Target, a metallopeptidase domain-containing protein from a Candidatus Bathyarchaeota archaeon: MNIYLPPPPGAVRYYRSENVEGDAPCLRLDSSYEYALHESNDFQGIFEIVKLSVKECLGTERSGLTLHLRDLPIEVGAFHKIGTDIIVLNRRLIEIALRSGASMAEIKALIFSVLLHEYLHSLGIYGEEEVRLLTYRISRRLFGEDHPVTILARMGPWAVLNRRSNNLT

Starting design, a 66-residue minibinder: MRRRKKSSGKIQTWLIELFYKGKYIGLQILSVEVEDEEDMIEFLEENSPEELIELYEEQIREGKIQ

Folding the sequences together gives this model.
């Protein structure tokens, strides 16, 4: 099953309003990322937004990475072979979130958050605490504290599945 | 079954995000004789979460950290 998303809007841009009007940032400066995510139409497009987010916030990037979507056991979120350029994401978990009634905005936020997490690992940041902190800081800076991307960064990338599955606890 | 064309039986290092009993456990670093993506998918289908966790814990005890 494929998740239908609208076509990407093209290159991401942003405003430097904070450097002009001083320090009254409602943080609308990064609305271009919010718009780009809203307009994205597939996993690869969201992955490009993730790469731009990291370059903007950390000044780092890794070219040549390829995203593969596979159906894996539901206990597996993703995997990556050290020394390669392939990240494999478990498509079934995204499908479960969709079937659980998540909105398209929530689905895109989930994809972004999971890919950001995995991309940071691919840059050699293996500590989960550090990756979660970076994911939160990037998400907050680019989307604001209340955006679903930032909420997932605080709670962990799979929190949507736990919460929406009626707390299978 | 798989084909034996993978010439190396050598250990490869894989980063695997894992759940256990509905709870997100996080990144598992596994050093196993699995050469490529298709073999990893088969490996994950053939090994229970409990077996994967035990393998990870064993590698931690042996000084193979993440």

The site centers on a target strand running from Gly77 to Lys81, with loop residues Pro73 to Val76 at one end and Ile82 at the other. On one side lie His68, Arg70 and Val88; on the other, helices carry Val114, His117, Glu118, His121, Pro157 and Trp158. The binder's first strand pairs with the target strand through backbone hydrogen bonds, while its first helix covers Phe79. Below, residues numbered up to 66 belong to the binder and higher numbers to the target.

All structures and binding changes here come from a computational model that scores predicted interfaces, and none is measured.

## Step 1

Q: What does p.Glu38Asp do in the binder's first helix?

A: It is predicted to be harmless, with no real gain. Both acids form a salt bridge with the target's Arg70, so the shorter side chain apparently reaches well enough. The starting sequence remains the working design.

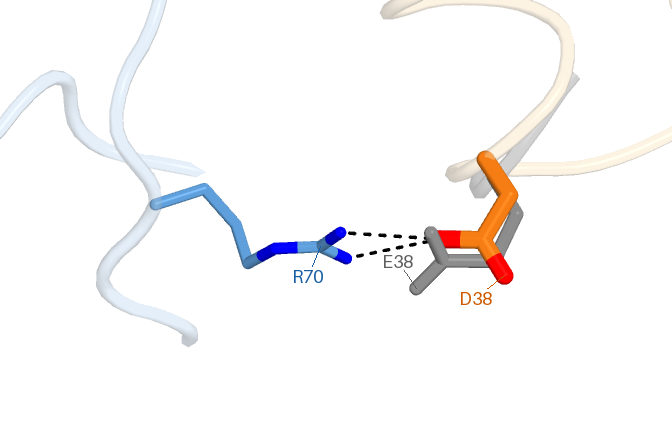
The p.Glu38Asp change beside Arg70, with the old side chain gray, the new one orange and target residues blue. Only one of the repeated predictions is pictured each time, with dashes for its possible hydrogen bonds; only those that persist from model to model count as bonds in the text.

## Step 2

Q: How does p.Glu17Arg + p.Leu44Asn fare?

A: The pair is strongly disfavored by the calculation and is dropped. In the working design, first-strand Glu17 hydrogen-bonds to the target's His121, and first-helix Leu44 rests against Pro73, Val76 and Phe79. The variant cannot be placed reliably, so its contacts are unknown. A polar asparagine may suit that nonpolar patch poorly, but neither change is tested alone.

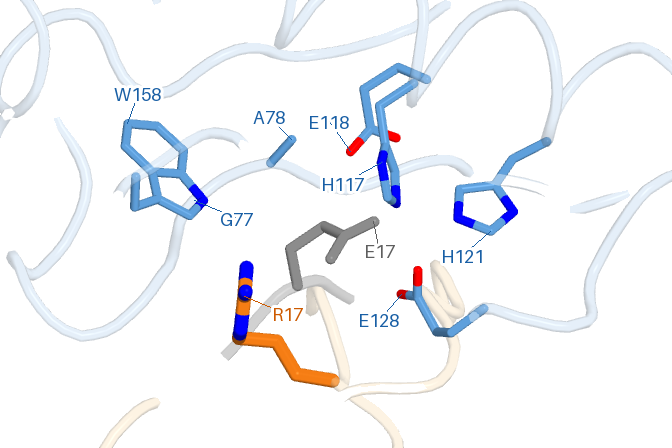
The p.Glu17Arg variant laid onto the earlier design's pose, near Gly77, Ala78, Glu118 and His121.

## Step 3

Q: What comes of p.Gln12Asn + p.Lys64Arg?

A: This variant is predicted to bind more tightly and becomes the working design. Position 12, on the first strand, lies against the target's Lys81 with either amide. Position 64, in a loop, has no lasting target contact with either base. These contacts do not explain the gain or show which change is responsible.

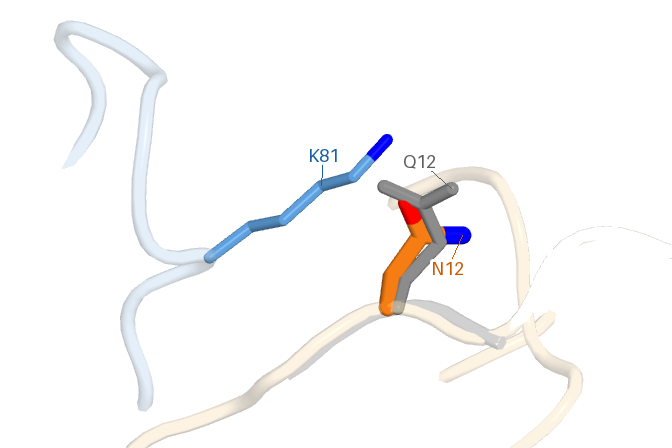
The p.Gln12Asn change next to the target's Lys81.

## Step 4

Q: How does the second helix respond to p.Pro49His?

A: The change is computed to be unfavorable, so Pro49 stays. Both residues touch the target's Glu75, leaving no clear explanation in the contacts. Proline's rigidity may help shape this part of the binder.

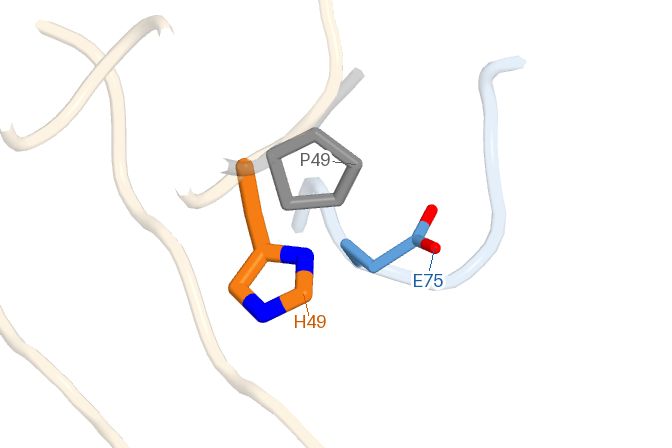
The p.Pro49His change beside the target's Glu75.

## Step 5

Q: What is the effect of p.Glu17Thr?

A: It is predicted to be helpful and enters the working design. Glu17 sits close to the target's Glu118 and Glu128, whose negative charges match its own. Thr17 keeps the backbone bonds to Gly77 and Ala78 and trades a hydrogen bond with His121 for one with Glu118. Replacing repulsion with a small, neutral hydrogen-bond donor is the likely benefit. Other contacts shift too: the binder's Asn12 gains a hydrogen bond to Lys81, while its Tyr24 loses those to His117 and Glu128.

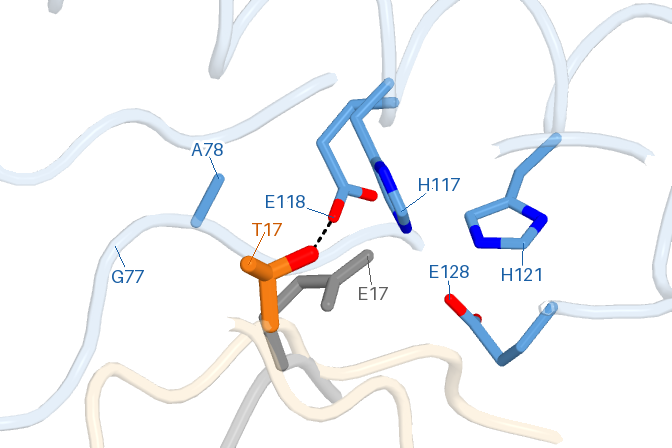
The p.Glu17Thr change among Gly77, Ala78, Glu118, His121 and Glu128.

## Step 6

Q: What happens next door, with p.Ile16Arg?

A: The variant is predicted to bind much more weakly and is set aside. First-strand Ile16 only grazes the target's Val76, Ala78 and Phe79. Arg16 presses against Val76, while the binder's Leu18 and Phe19 lose contact with that residue. A long, charged side chain probably disrupts this nonpolar cluster.

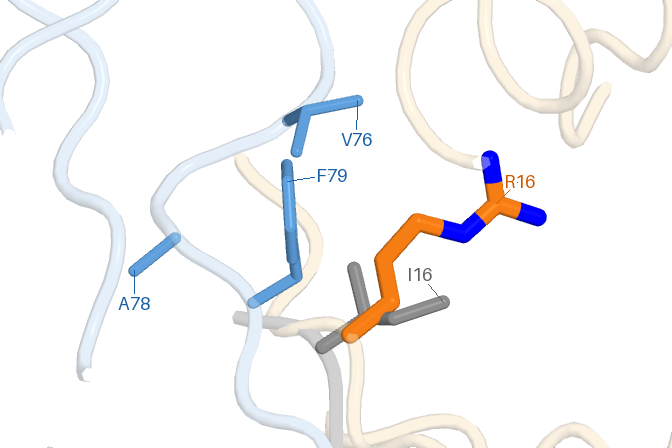
The p.Ile16Arg change near Val76, Ala78 and Phe79.

## Step 7

Q: Where does p.Asn12His + p.Tyr24Asp lead?

A: The calculation rates it about level with the working design, which stands. His12 hydrogen-bonds to the target's Lys81 just as Asn12 does. On the second strand, Tyr24 hydrogen-bonds to Ser113 and touches Val114 and Pro157. Asp24 keeps only Pro157 of these but adds a salt bridge and a backbone bond to Arg132, so gains and losses may cancel.

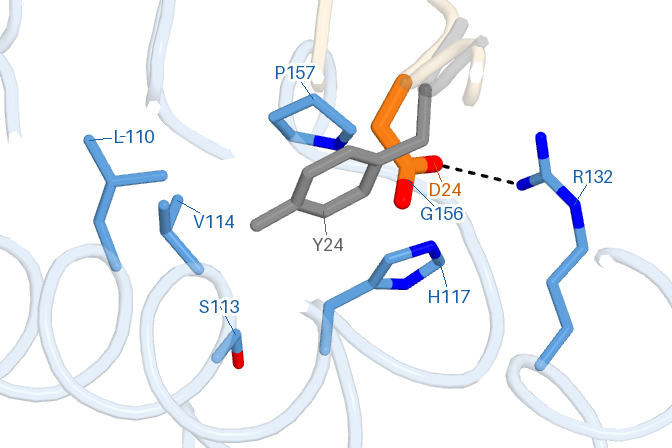
The p.Tyr24Asp change, with Ser113, Val114, Arg132 and Pro157 among the target residues drawn.

## Step 8

Q: What does p.Glu37Arg + p.Leu44Ala do to the first helix's grip?

A: The pair is predicted to be very harmful, and neither change is kept. Glu37 forms a hydrogen bond with the target's His68 and a salt bridge with Arg70; Arg37 loses both and brings a positive charge near Arg70. Ala44 only brushes Pro73 and Val76 and misses Phe79, all of which leucine covers. Either charge repulsion or lost nonpolar contact could account for the decline.

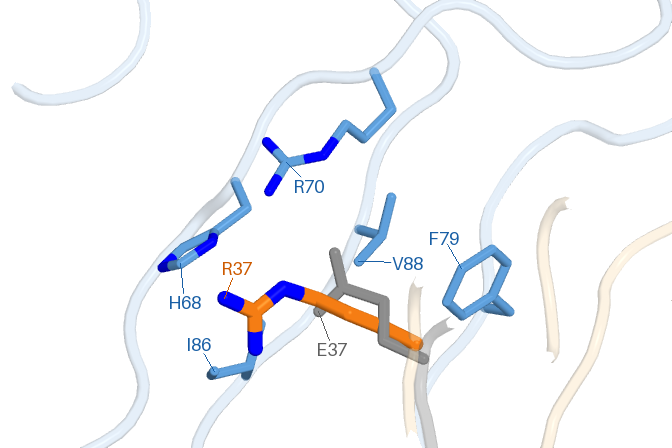
The p.Glu37Arg change facing His68, Arg70, Phe79, Ile86 and Val88.

## Step 9

Q: How is p.Met40Val rated?

A: It is inferior by the score, so Met40 remains. Both side chains reach the target's Phe79 from the first helix, though the variant loses the hydrogen bond from the binder's Tyr24 to Ser113. The shorter valine may cover the aromatic ring less well, and its branched shape is generally less suited to helices.

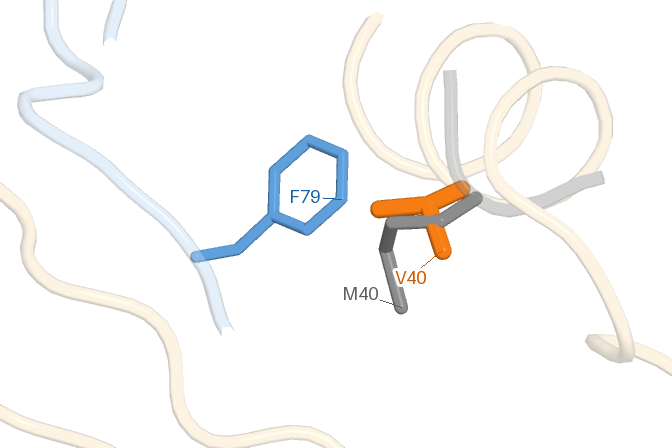
The p.Met40Val change against the target's Phe79.

## Step 10

Q: What follows from p.Gly22Phe?

A: It is computed to be highly unfavorable and is discarded. Gly22 sits in the loop between the binder's first two strands, just skimming the target's Met155, Pro157 and Trp158. The variant yields no trustworthy binding arrangement. The turn may need glycine's backbone freedom, or there may be no room for a ring.

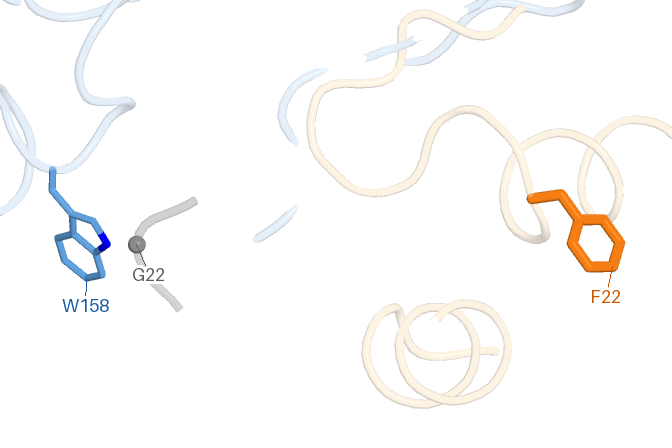
The p.Gly22Phe variant laid onto the earlier design's pose, beside Trp158.

## Step 11

Q: How does p.Lys21Pro + p.Tyr24Leu compare with the working design?

A: The pair is predicted to be harmless but no better, and is not adopted. Loop position 21 makes only glancing contact with the target's Trp158 either way. Leu24 gives up the hydrogen bond to Ser113 but nestles against Ser113, Val114 and Pro157, suggesting that tyrosine's hydroxyl is dispensable.

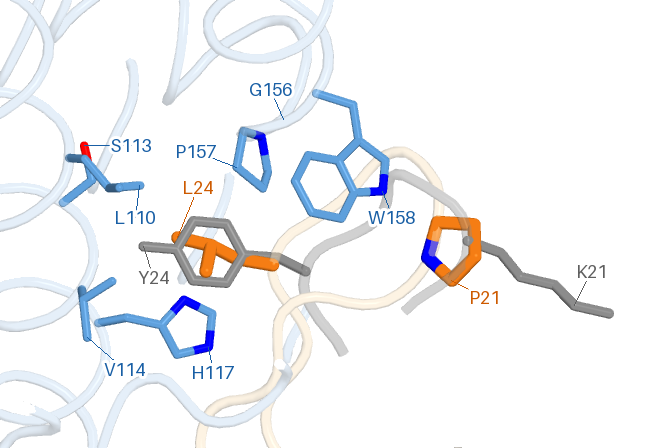
The p.Lys21Pro + p.Tyr24Leu changes, with Ser113, Val114, Pro157 and Trp158 among the target residues drawn.

## Step 12

Q: What is the result of p.Thr17Arg + p.Glu37Val?

A: The variant is predicted to bind more weakly, so the working design holds. Arg17 keeps the backbone pairing and forms a salt bridge with the target's Glu118 in place of threonine's hydrogen bond. Val37 still touches Phe79 and Val88 but loses the polar links to His68 and Arg70. Those losses may outweigh the new salt bridge, or arginine may be too bulky, since the binder's Leu15 and Phe19 also lose contacts.

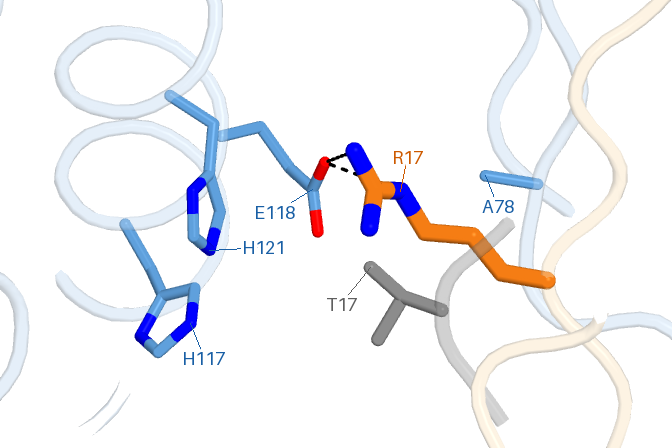
The p.Thr17Arg change near Ala78, His117, Glu118 and His121.

## Step 13

Q: What about p.Thr17Asn + p.Pro49Lys?

A: This pair is disfavored by the calculation and is not carried forward. Asn17 preserves the backbone bonds but lacks the hydrogen bond to the target's Glu118. Lys49 touches Glu75 as proline does, without a salt bridge. Either change could be costly, and the pair does not separate them.

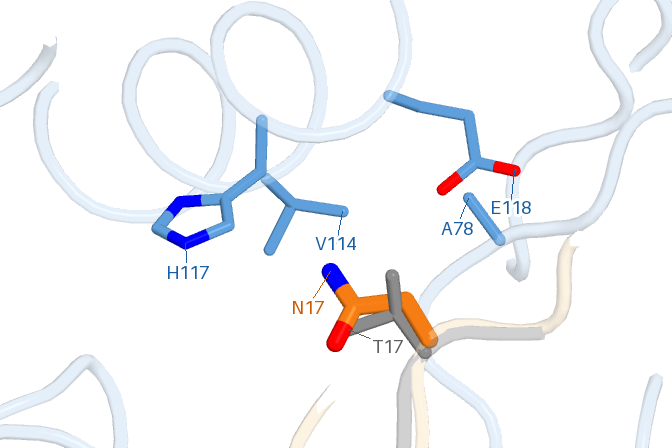
The p.Thr17Asn change near Ala78, Val114, His117 and Glu118.

## Step 14

Q: What does p.Ile65Val do near the binder's end?

A: It is computed to be essentially neutral, and Ile65 stays. Neither side chain in this loop contacts the target consistently, which fits the outcome.

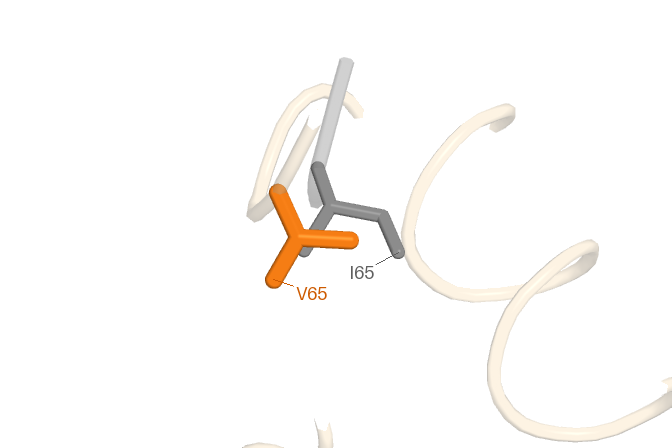
The p.Ile65Val change, with no target residue close enough to be drawn.

## Step 15

Q: How does the second strand take p.Tyr24Met?

A: The variant is superior by the score and becomes the working design. Met24 loses tyrosine's hydrogen bond but lies along the target's Ser113, Val114, His117 and Pro157. Leu24 in step 11 lacks the His117 contact, so methionine's length and flexibility may fit this surface better than nonpolar character alone can.

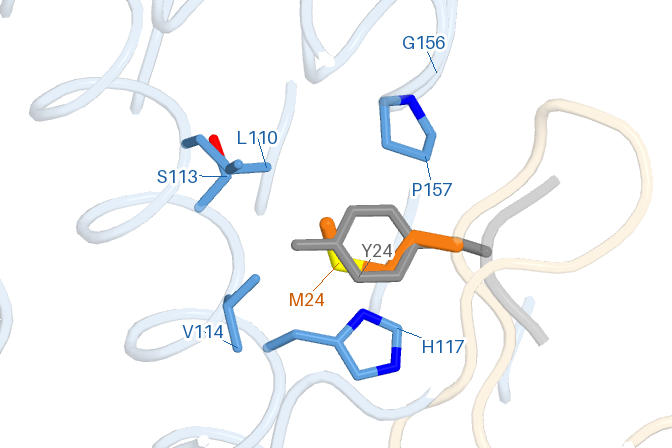
The p.Tyr24Met change beside Ser113, Val114, His117 and Pro157.

## Step 16

Q: What does the model make of p.Trp14Gln + p.Gly22Ile?

A: The pair is strongly disfavored by the calculation and is rejected. First-strand Trp14 leans on the target's Phe79 and Lys81, while Gly22 lightly meets the stretch from Met155 to Trp158. The model finds no dependable placement for the variant. Bulk at position 22 is a suspect, as in step 10, but losing the tryptophan ring could also contribute.

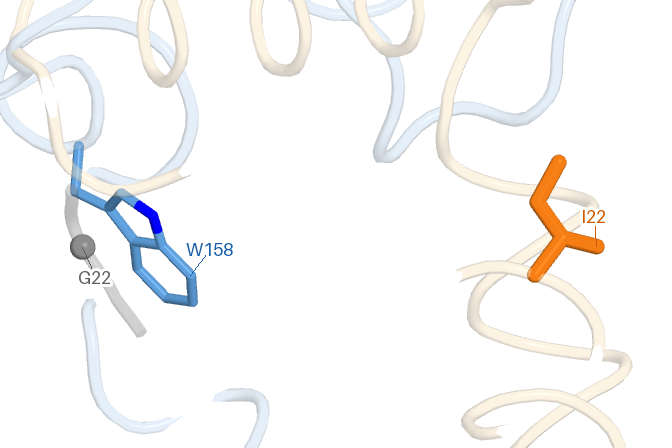
The p.Gly22Ile variant laid onto the earlier design's pose, near Trp158.

## Step 17

Q: What does p.Phe19His do on the first strand?

A: It is predicted to be harmful, so Phe19 is retained. Phenylalanine fills a largely nonpolar pocket lined by the target's Val76, Gly77, Leu93, Val114, Pro157 and Leu161. His19 keeps the backbone bond to Glu75 but leaves those contacts for Trp158. The smaller, more polar ring probably suits the pocket less well.

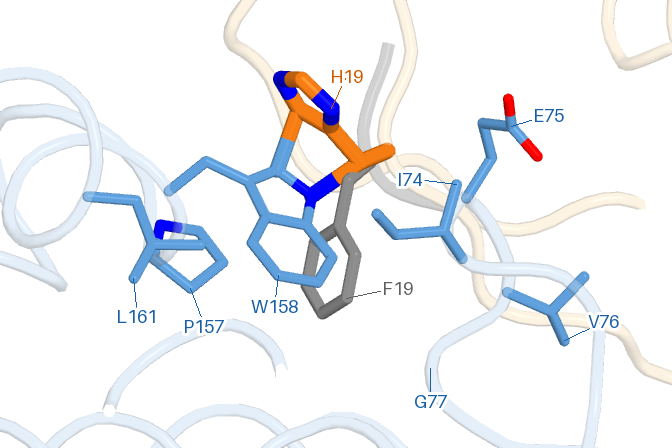
The p.Phe19His change among Glu75, Val76, Gly77, Pro157, Trp158 and Leu161.

## The resulting design

The best design overall comes from step 15 and carries p.Gln12Asn + p.Glu17Thr + p.Tyr24Met + p.Lys64Arg. It is predicted to bind much more tightly than the start, and its interface is modelled with confidence.

Final sequence: MRRRKKSSGKINTWLITLFYKGKMIGLQILSVEVEDEEDMIEFLEENSPEELIELYEEQIREGRIQ

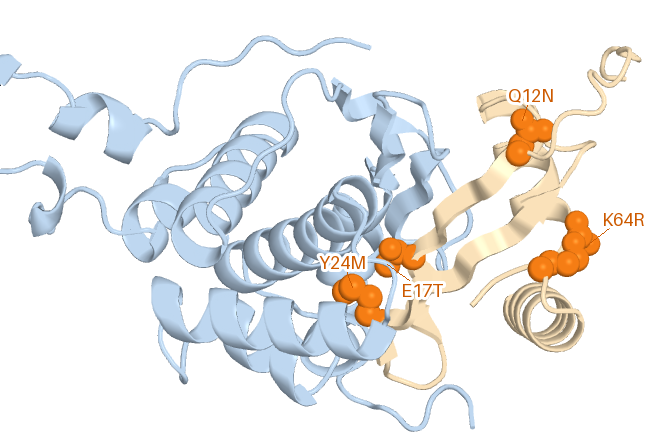
The whole final complex, with the target pale blue, the binder pale orange and side chains that differ from the start as orange spheres.

## What this target wants

The predictions favor a binder strand whose backbone pairs with the target through positions 13, 15, 17 and 19. At 17 they favor threonine, small and neutral, donating a hydrogen bond to the target's Glu118. At 19 they favor a large nonpolar ring, and at 24 a flexible methionine reaching His117. Ile16, Gly22 and Pro49 are preferred to the replacements tried, despite modest contacts.

The favored designs surround the target's Phe79 with the binder's Trp14, Met40, Ile41 and Leu44, and face Arg70 with acids at 37 and 38. Among these, only Met40 and Glu38 are changed alone, and 38 accepts either acid.

The calculations argue against an acid at 17, arginine at 16, bulk at 22, histidine at 19 or 49, and valine at 40. Less certainly, because the evidence comes from paired changes, they discourage removing the acid at 37 or the large nonpolar side chains at 14 and 44.